Side-chain replacements in a minibinder against archaeal ribosomal protein eL18

The target is eL18, a protein of the large ribosomal subunit in Archaea.

Target sequence: MVFLMLNNELKMAIRVLKAASRGGGKPIWGALADELDKPKRRRVAVNLSRIGRHSGEGDVVAVPGKVLASGLLGAGVTVAAYSFSESAKTKIIAAGSRAVSLTDLLDEGVAPSRIKILK

The binder is a helical minibinder of 90 residues.

Starting sequence: MAEFALKLRRMVRLFRMLVGVAKSNQEKREYHEFAEYRLGKATEEKIRELRREVKSGKIGKKEGERLIKEAERLFEENAREARRILEAFL

Computed backbone of the complex, before any changes:
């Protein structure tokens, strides 16, 4: 049961992002879906240090994979990813930033031009 | 609680959009299954948060029980709306 729910969740996230790309004509959601659709060994994993170097207050950063806890992130950043290590999530929140899922980012209606994809 | 209620409503809003562009009834049912999963997961997380706040003393035991019941009510309301949307599109 747990593995089916986990697999179903990833497959559905990919399908949802692809559907959003088609429905709105906004390619960013399709690009994120394509990265998630890669084999597990090819999926993106990004540390907070890399996010911090490429972001500042008010930025929205989308990671099509997992966010890892090495390094520091400043305040005022929205970090969207498929998953977060527990310590990465804790550090993001402690810094005064937000950690959300990619589908939550889609729900919020953030303008695609504001979103930076980081791999 | 207001942020939680908004989060659930957003999940149903996304589901409505997906059903509107779905290519088949099977795809509509799959989007509905995902919406129910997301609503449930968010509600479980909120209840765990409320229980931690009661344990730490941030809120009283009776207030915590009231908020948990409200979270469950919000889940049920949004789950019913998602079901209604699915049925309207089938």
């Amino acid at each position: 049961m747990v593995f089916l729910m986990l697999n179903n969740e990833l497959k559905m996230a990919i399908r949802v992002l692809k559907a959003a790309s088609r429905g709105g004509g906004k390619p960013i959601w399709g690009a994120l879906a394509d990265e998630l659709d890669k084999p597990k060994r090819r999926r993106v994993a990004v540390n907070l240090s890399r996010i911090g170097r490429h972001s500042g207050e008010g930025d929205v950063v989308a990671v099509p994979g997992k966010v890892l806890a090495s390094g520091l992130l400043g305040a005022g950043v929205t970090v969207a990813a498929y998953s977060f290590s527990e310590s990465a999530k804790t550090k993001i929140i402690a810094a005064g930033s937000r950690a959300v899922s990619l589908t939550d980012l889609l729900d919020e209606g953030v303008a695609p031009s504001r979103i930076k994809i980081l791999k | 609680m207001a942020e939680f209620a908004l989060k659930l409503r957003r999940m149903v809003r996304l589901f409505r959009m997906l059903v509107g562009v779905a290519k088949s009834n099977q795809e509509k049912r799959e989007y509905h299954e995902f919406a129910e999963y997301r609503l449930g997961k968010a509600t479980e997380e909120k209840i765990r948060e409320l229980r931690r706040e009661v344990k730490s003393g941030k809120i009283g035991k009776k207030e915590g029980e009231r908020l948990i019941k409200e979270a469950e009510r919000l889940f049920e309301e949004n789950a019913r709306e998602a079901r209604r949307i699915l049925e309207a599109f089938l």

The site on the target has three parts. A largely nonpolar N-terminal loop runs from M1 to L6. A helical stretch presents E9, M12, A13, R15, V16, A19, A20, R22 and G23. A second helical stretch carries T103 and L106 beside the acidic D104, D107 and E108.

All structures and binding outcomes here are computed predictions, with no measurements behind them. Every replacement is in the binder, and each variant is built on the best design so far and compared with it.

1. E30D shortens a helix 2 glutamate that forms a salt bridge with target R15. Against the starting design, the computed effect is positive for binding. The aspartate keeps the bridge and also packs against target M12 and R15, while binder Y37 reaches target L4. The shorter side chain probably holds the same charge more snugly against the surface. E30D is carried forward.

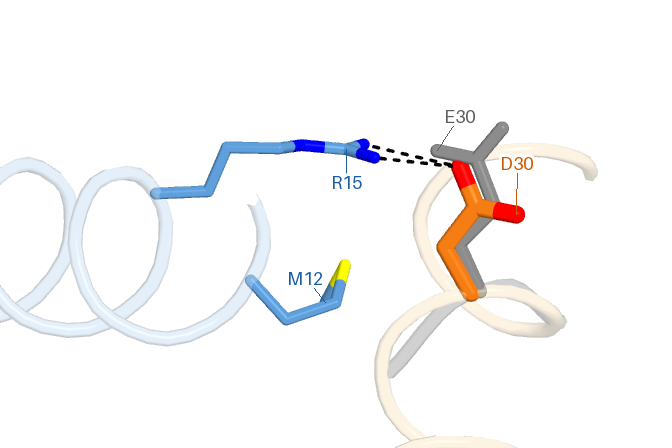
E30D beside target M12 and R15, with the old side chain in gray, the new one in orange and target residues in blue. Throughout, dashed lines are the polar contacts of just the one model drawn; the text counts only contacts that most of the models share.

2. L18S puts a small polar residue in place of a helix 1 leucine that rests on target V16. The replacement leaves a much weaker predicted binder. Serine hardly reaches V16, and binder R13 loses its hydrogen bond to the backbone of target D107. A short hydroxyl side chain is likely poor cover for this nonpolar patch. Leucine stays.

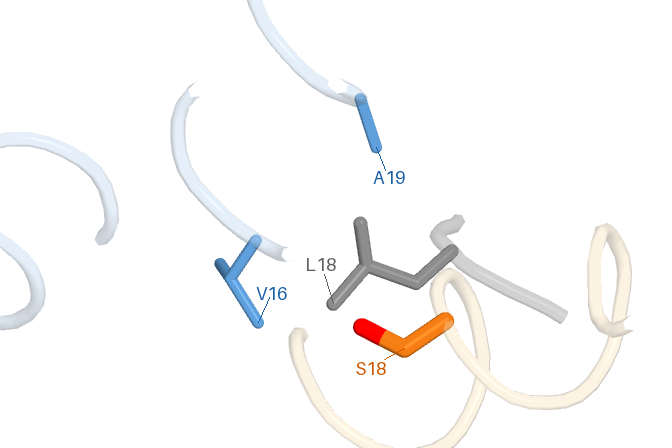
L18S with target V16 and A19.

3. Y37W and R38P alter neighbors in helix 2. The tyrosine touches target L4 and hydrogen-bonds to E9; the arginine hydrogen-bonds to target T103 and forms salt bridges with D104 and D107. Grafting the pair onto the best design so far greatly loosens its predicted grip, and both are dropped. The binder cannot be placed reliably, so its new contacts are unknown. Proline removes the charge and may distort the helix, though the bulkier tryptophan could also contribute.

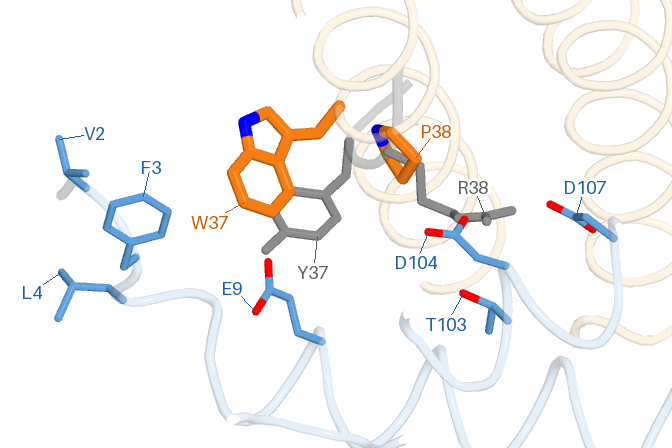
Y37W and R38P with target L4, E9, T103, D104 and D107 among the residues drawn.

4. M11K replaces a helix 1 methionine that only grazes target D104 and D107, and Y31F removes the hydroxyl from a helix 2 ring lying on target M12 and V16. In silico, affinity improves over the best design so far. The lysine pairs with both aspartates, and the phenylalanine adds target A19. Binder V21 also meets target A19 and makes a backbone hydrogen bond to R22, although binder K41 loses its bridge to target E9. Better charge matching and broader nonpolar packing are both plausible causes, and their shares cannot be separated. Both replacements are carried forward.

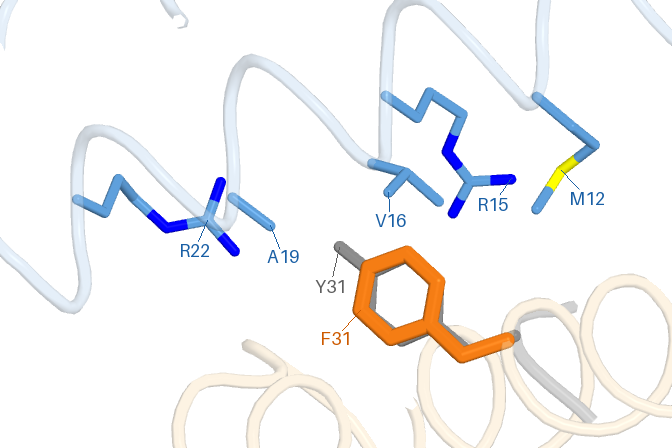
Y31F with target M12, R15, V16, A19 and R22.

5. F31V exchanges the ring spanning target M12, V16 and A19 for a small branched side chain. With it installed, the binder is expected to prove far inferior. Valine makes only faint contact with M12, and binder M17 and V21 lose their hold on target A20 and A19. It seems too short to cover this face of the target helix, so phenylalanine stays.

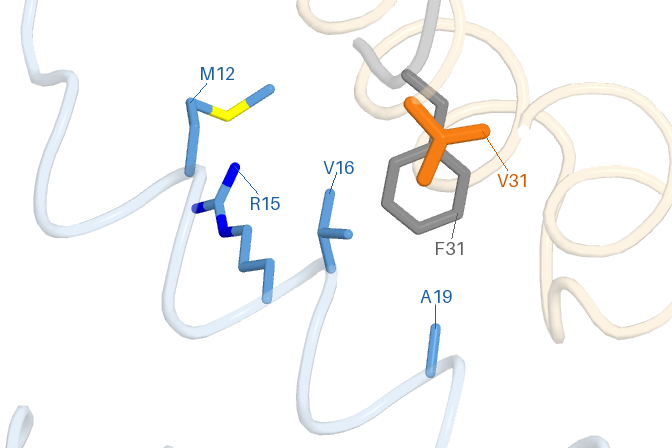
F31V with target M12, R15, V16 and A19.

6. F31Y and F34Y add hydroxyls to two helix 2 rings, the first on target M12, V16 and A19, the second on target L6, M12, V16 and T103. After both replacements, the design is predicted to bind about as before. Binder Y31 retains only V16, whereas Y34 keeps its partners and adds a hydrogen bond to T103. A loss and a gain may cancel, or both may be minor. Neither replacement is kept.

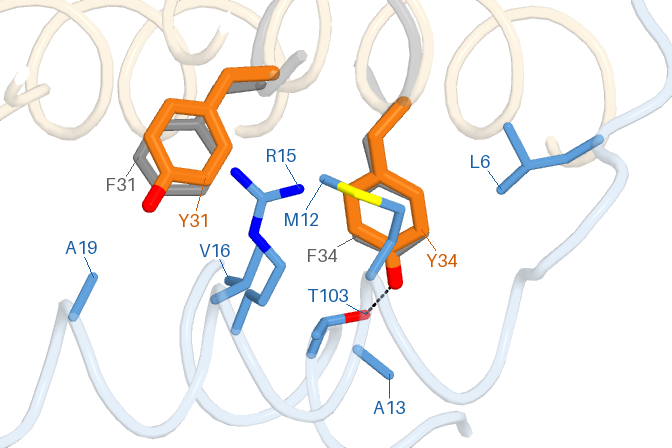
F31Y and F34Y with target L6, M12, A13, R15, V16, A19 and T103.

7. E33D shortens a helix 2 glutamate lying against target L6, and F75Y modifies a helix 3 ring on target M1 and F3. The computed result is flat for binding. The aspartate leaves L6 and just brushes target L4, while the tyrosine preserves both ring contacts. Binder E36 picks up target L4, and binder K41 again pairs with target E9, perhaps making up for a small loss. The variant is set aside.

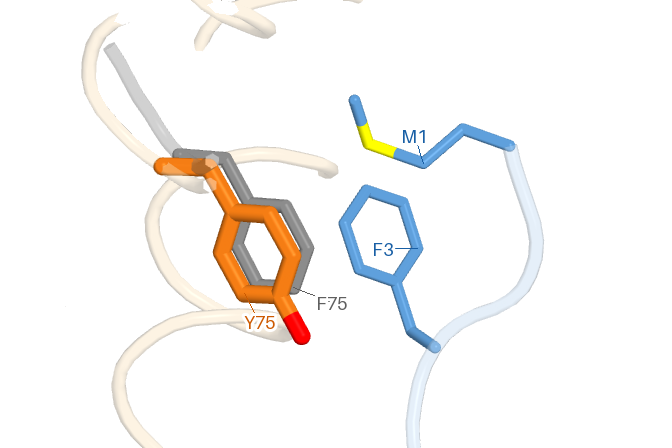
F75Y with target M1 and F3.

8. E76I makes a helix 3 residue touching target M1 nonpolar. This leaves an equally good binder by prediction. Isoleucine touches the same methionine, which suggests that this contact does not depend on charge. Glutamate is retained.

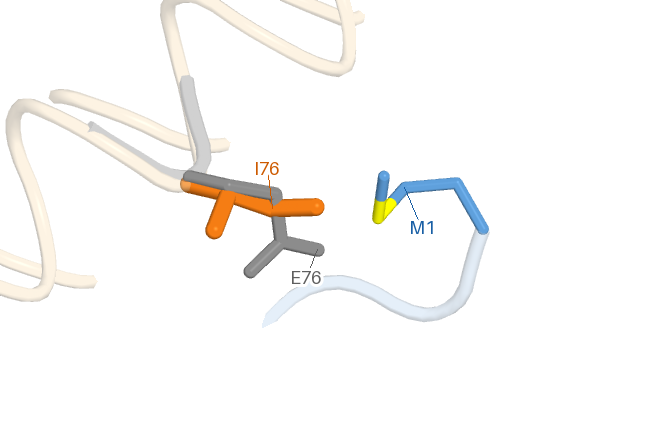
E76I with target M1.

9. L14H replaces a helix 1 leucine packed against target L106, and F75D replaces the ring on target M1 and F3. Together they sharply loosen the modelled grip. Histidine keeps L106 and hydrogen-bonds to target D107, but the aspartate finds no lasting partner, and binder R10, M17 and F34 each lose a contact. Polar groups in two nonpolar settings probably cost more than the hydrogen bond returns, though either replacement could dominate. Neither is kept.

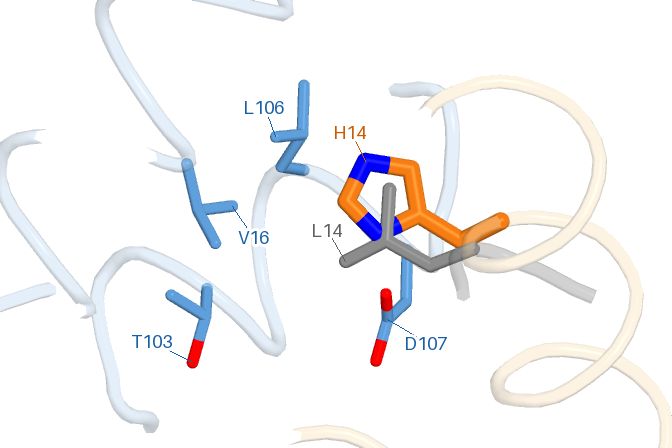
L14H with target V16, T103, L106 and D107.

10. K11R changes the lysine that bridges target D104 and D107, and L14H again changes the leucine on target L106. Computed affinity declines steeply relative to the best design so far. Arginine pairs with D104 alone, while histidine again hydrogen-bonds to D107, and binder R10 and M17 lose their packing on target D107 and A20. The recurring pattern casts suspicion on histidine, but it has not been tried alone. Both replacements are discarded.

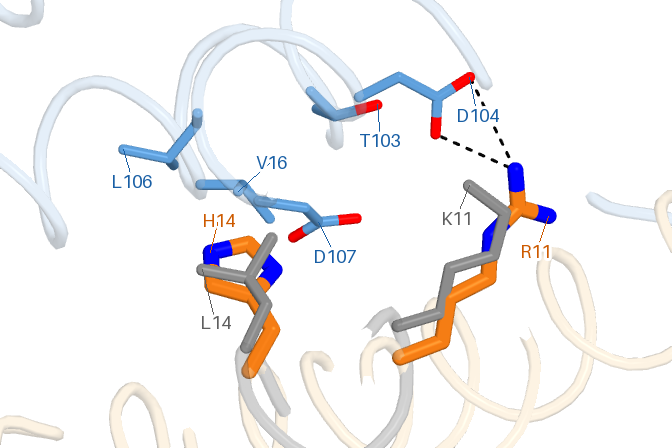
K11R and L14H with target V16, T103, D104, L106 and D107.

11. F34L substitutes an aliphatic side chain for the ring that contacts target L6, M12, V16 and T103. With leucine installed, the binder is expected to be inferior. Only the M12 contact survives at this position. Nonpolar character alone appears insufficient where a broad ring can reach several parts of the site. Phenylalanine stays.

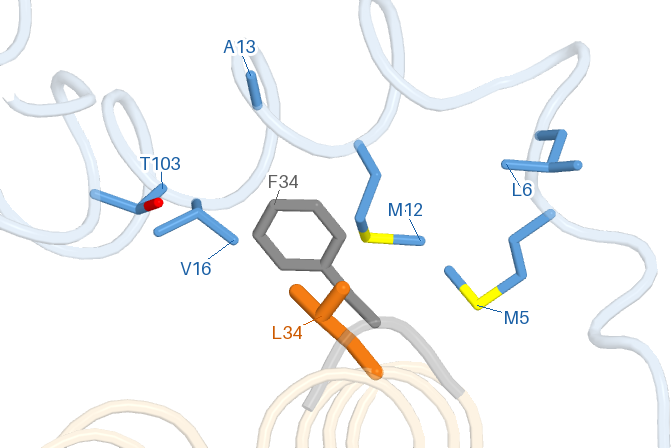
F34L with target M5, L6, M12, A13, V16 and T103.

12. G40R adds a long, charged side chain at a helix 2 position that scarcely meets target F3. Afterward, predicted binding is much as before. The arginine makes no persistent target contact and probably faces solvent. Binder F34 and Y37 lose some packing, while binder K41 regains its bridge to target E9. The replacement is not kept.

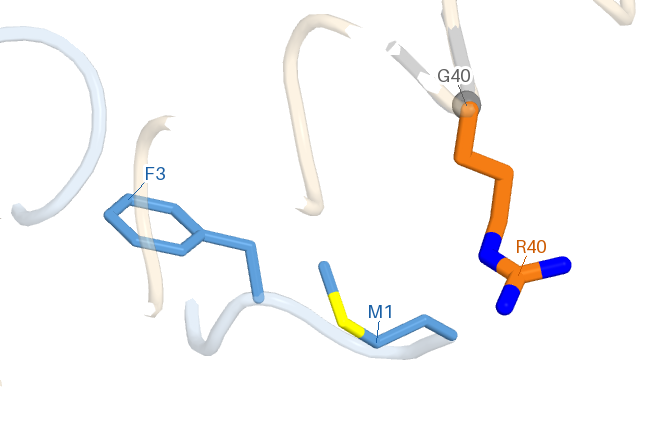
G40R with target M1 and F3.

13. E27I removes a helix 2 carboxylate paired with target R15 and R22, and F31V removes the ring on target M12, V16 and A19. The computed effect is strongly negative for binding. Isoleucine has no stable partner, valine barely reaches M12, and binder V21 loses target A19 and R22. Since F31V alone causes a large predicted loss, this variant says little about the worth of the salt bridges. Both replacements are dropped.

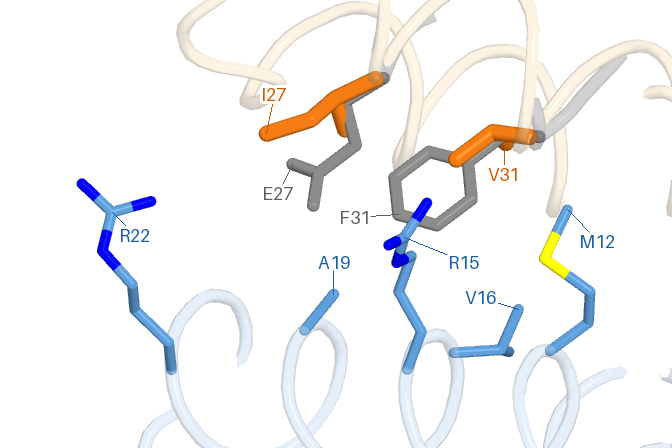
E27I and F31V with target M12, R15, V16, A19 and R22.

14. R13S trims a helix 1 arginine in marginal contact with target D107, and E33R reverses the charge of the residue on target L6. The pair leaves a binder of about equal predicted strength. Serine makes no lasting contact, and the new arginine lies along target L4 and L6. Position 13 appears peripheral, and position 33 seems able to pack with either charge. Neither replacement is adopted.

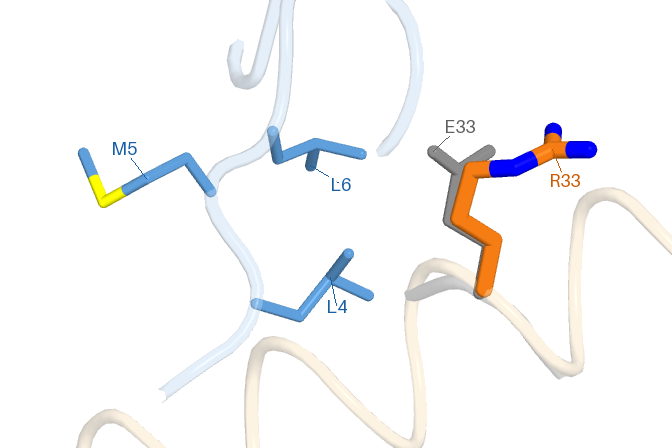
E33R with target L4, M5 and L6.

15. A22D introduces a negative charge at a binder loop position that lightly touches target R22. Grafting it onto the best design so far leaves the modelled grip essentially unchanged. The aspartate forms no steady contact, so a nearby opposite charge does not guarantee a salt bridge. Contacts lost by binder M17 and V21 may be offset by gains at binder F34 and K41. Alanine stays.

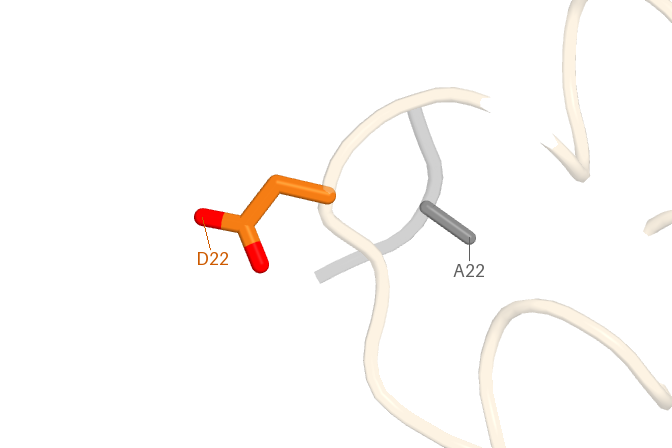
A22D, with the old binder laid onto the new pose and no target residue near enough to draw.

16. D30G removes the side chain that meets target M12 and R15, and R38P replaces the arginine bonded to target T103, D104 and D107. In silico, affinity falls far below that of the best design so far. Glycine only skims R15, proline has no steady partner, and binder E27, F31 and F34 each lose a contact. Both new residues remove salt bridges and tend to destabilize helices, so helix 2 may be disturbed more widely. Neither is kept.

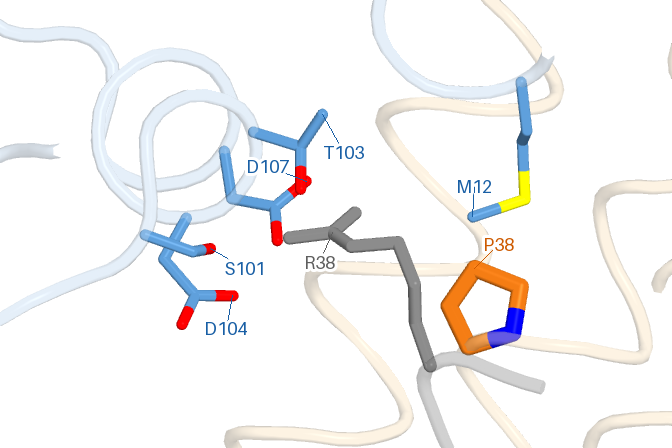
R38P with target M12, S101, T103, D104 and D107.

17. L18V shortens the helix 1 leucine, which now lies on target V16 and A19. With valine installed, the binder is expected to prove superior. Valine sits against target A19 and A20, binder F34 trades target T103 for A13, and binder K41 recovers its bridge to target E9. Taken with the serine result, this suggests that a smaller residue suits the shallow alanine surface provided it still offers nonpolar bulk. L18V is carried forward.

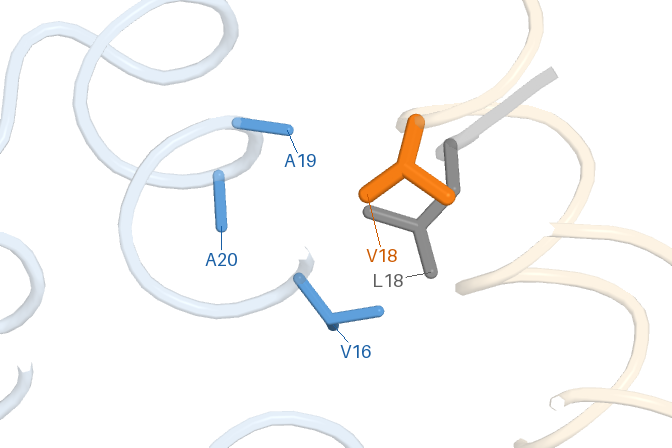
L18V with target V16, A19 and A20.

18. E36V replaces a helix 2 glutamate at the fringe of target L4. After this replacement, the design is predicted to bind as before. Valine packs against L4, while the bridge from binder K41 to target E9 disappears. The added edge contact seems to bring no net benefit, and glutamate stays.

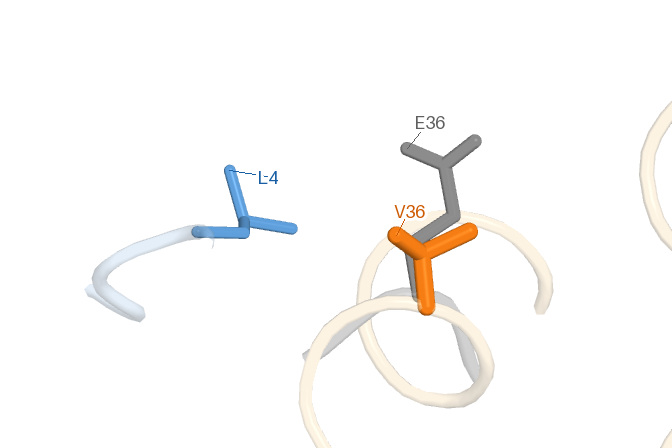
E36V with target L4.

19. F34M puts a flexible chain in place of the ring now touching target L6, M12, A13 and V16. The computed effect is negative for binding. Like leucine, methionine holds only M12, and binder F31 loses its own contact with that residue. The two results together suggest a need for the breadth of an aromatic ring. Phenylalanine is retained.

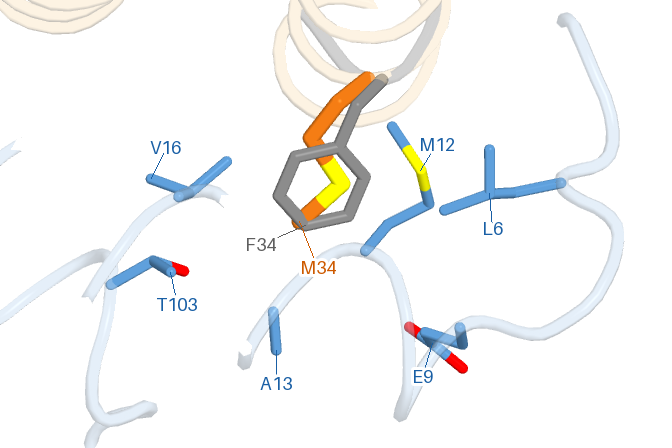
F34M with target L6, E9, M12, A13, V16 and T103.

The best design overall is variant 17, which carries M11K, L18V, E30D and Y31F. It is predicted to bind far better than the starting design, and its interface is modelled with confidence.

Final sequence: MAEFALKLRRKVRLFRMVVGVAKSNQEKRDFHEFAEYRLGKATEEKIRELRREVKSGKIGKKEGERLIKEAERLFEENAREARRILEAFL

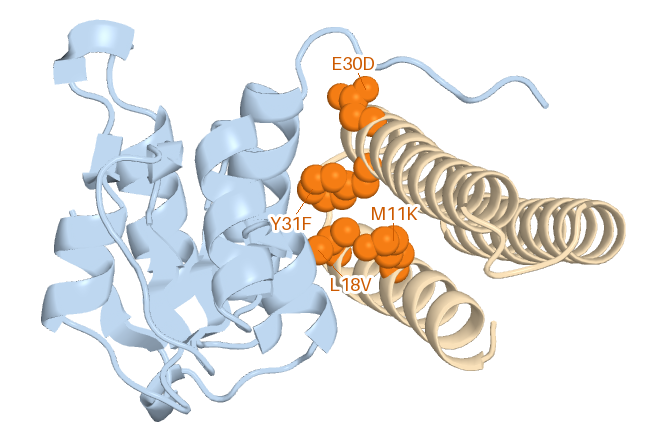
The final complex, with the target in pale blue, the binder in pale orange and side chains that differ from the start as orange spheres.

The predictions favor a nonpolar center flanked by complementary charges. At the center, binder positions 31 and 34 do best with aromatic rings over target M12 and V16. Phenylalanine serves at both, and a pair of tyrosines is tolerated. Position 18 favors a compact valine against target A19 and A20. Leucine at 14 and an aromatic ring at 75 are prudent to keep, although the evidence comes from paired replacements.

On the flanks, the favored design sets binder K11 and R38 against target D104 and D107, and binder E27 and D30 against target R15, with aspartate preferred to glutamate at 30. Binder Y37 and K41 meet target E9. The replacements tried at binder positions 13, 22, 33, 36, 40 and 76 make little predicted difference. The predictions argue against serine at 18 and against losing either central ring. With less certainty about the individual causes, they also disfavor histidine at 14, aspartate at 75, and glycine or proline in place of the salt-bridging residues of helix 2.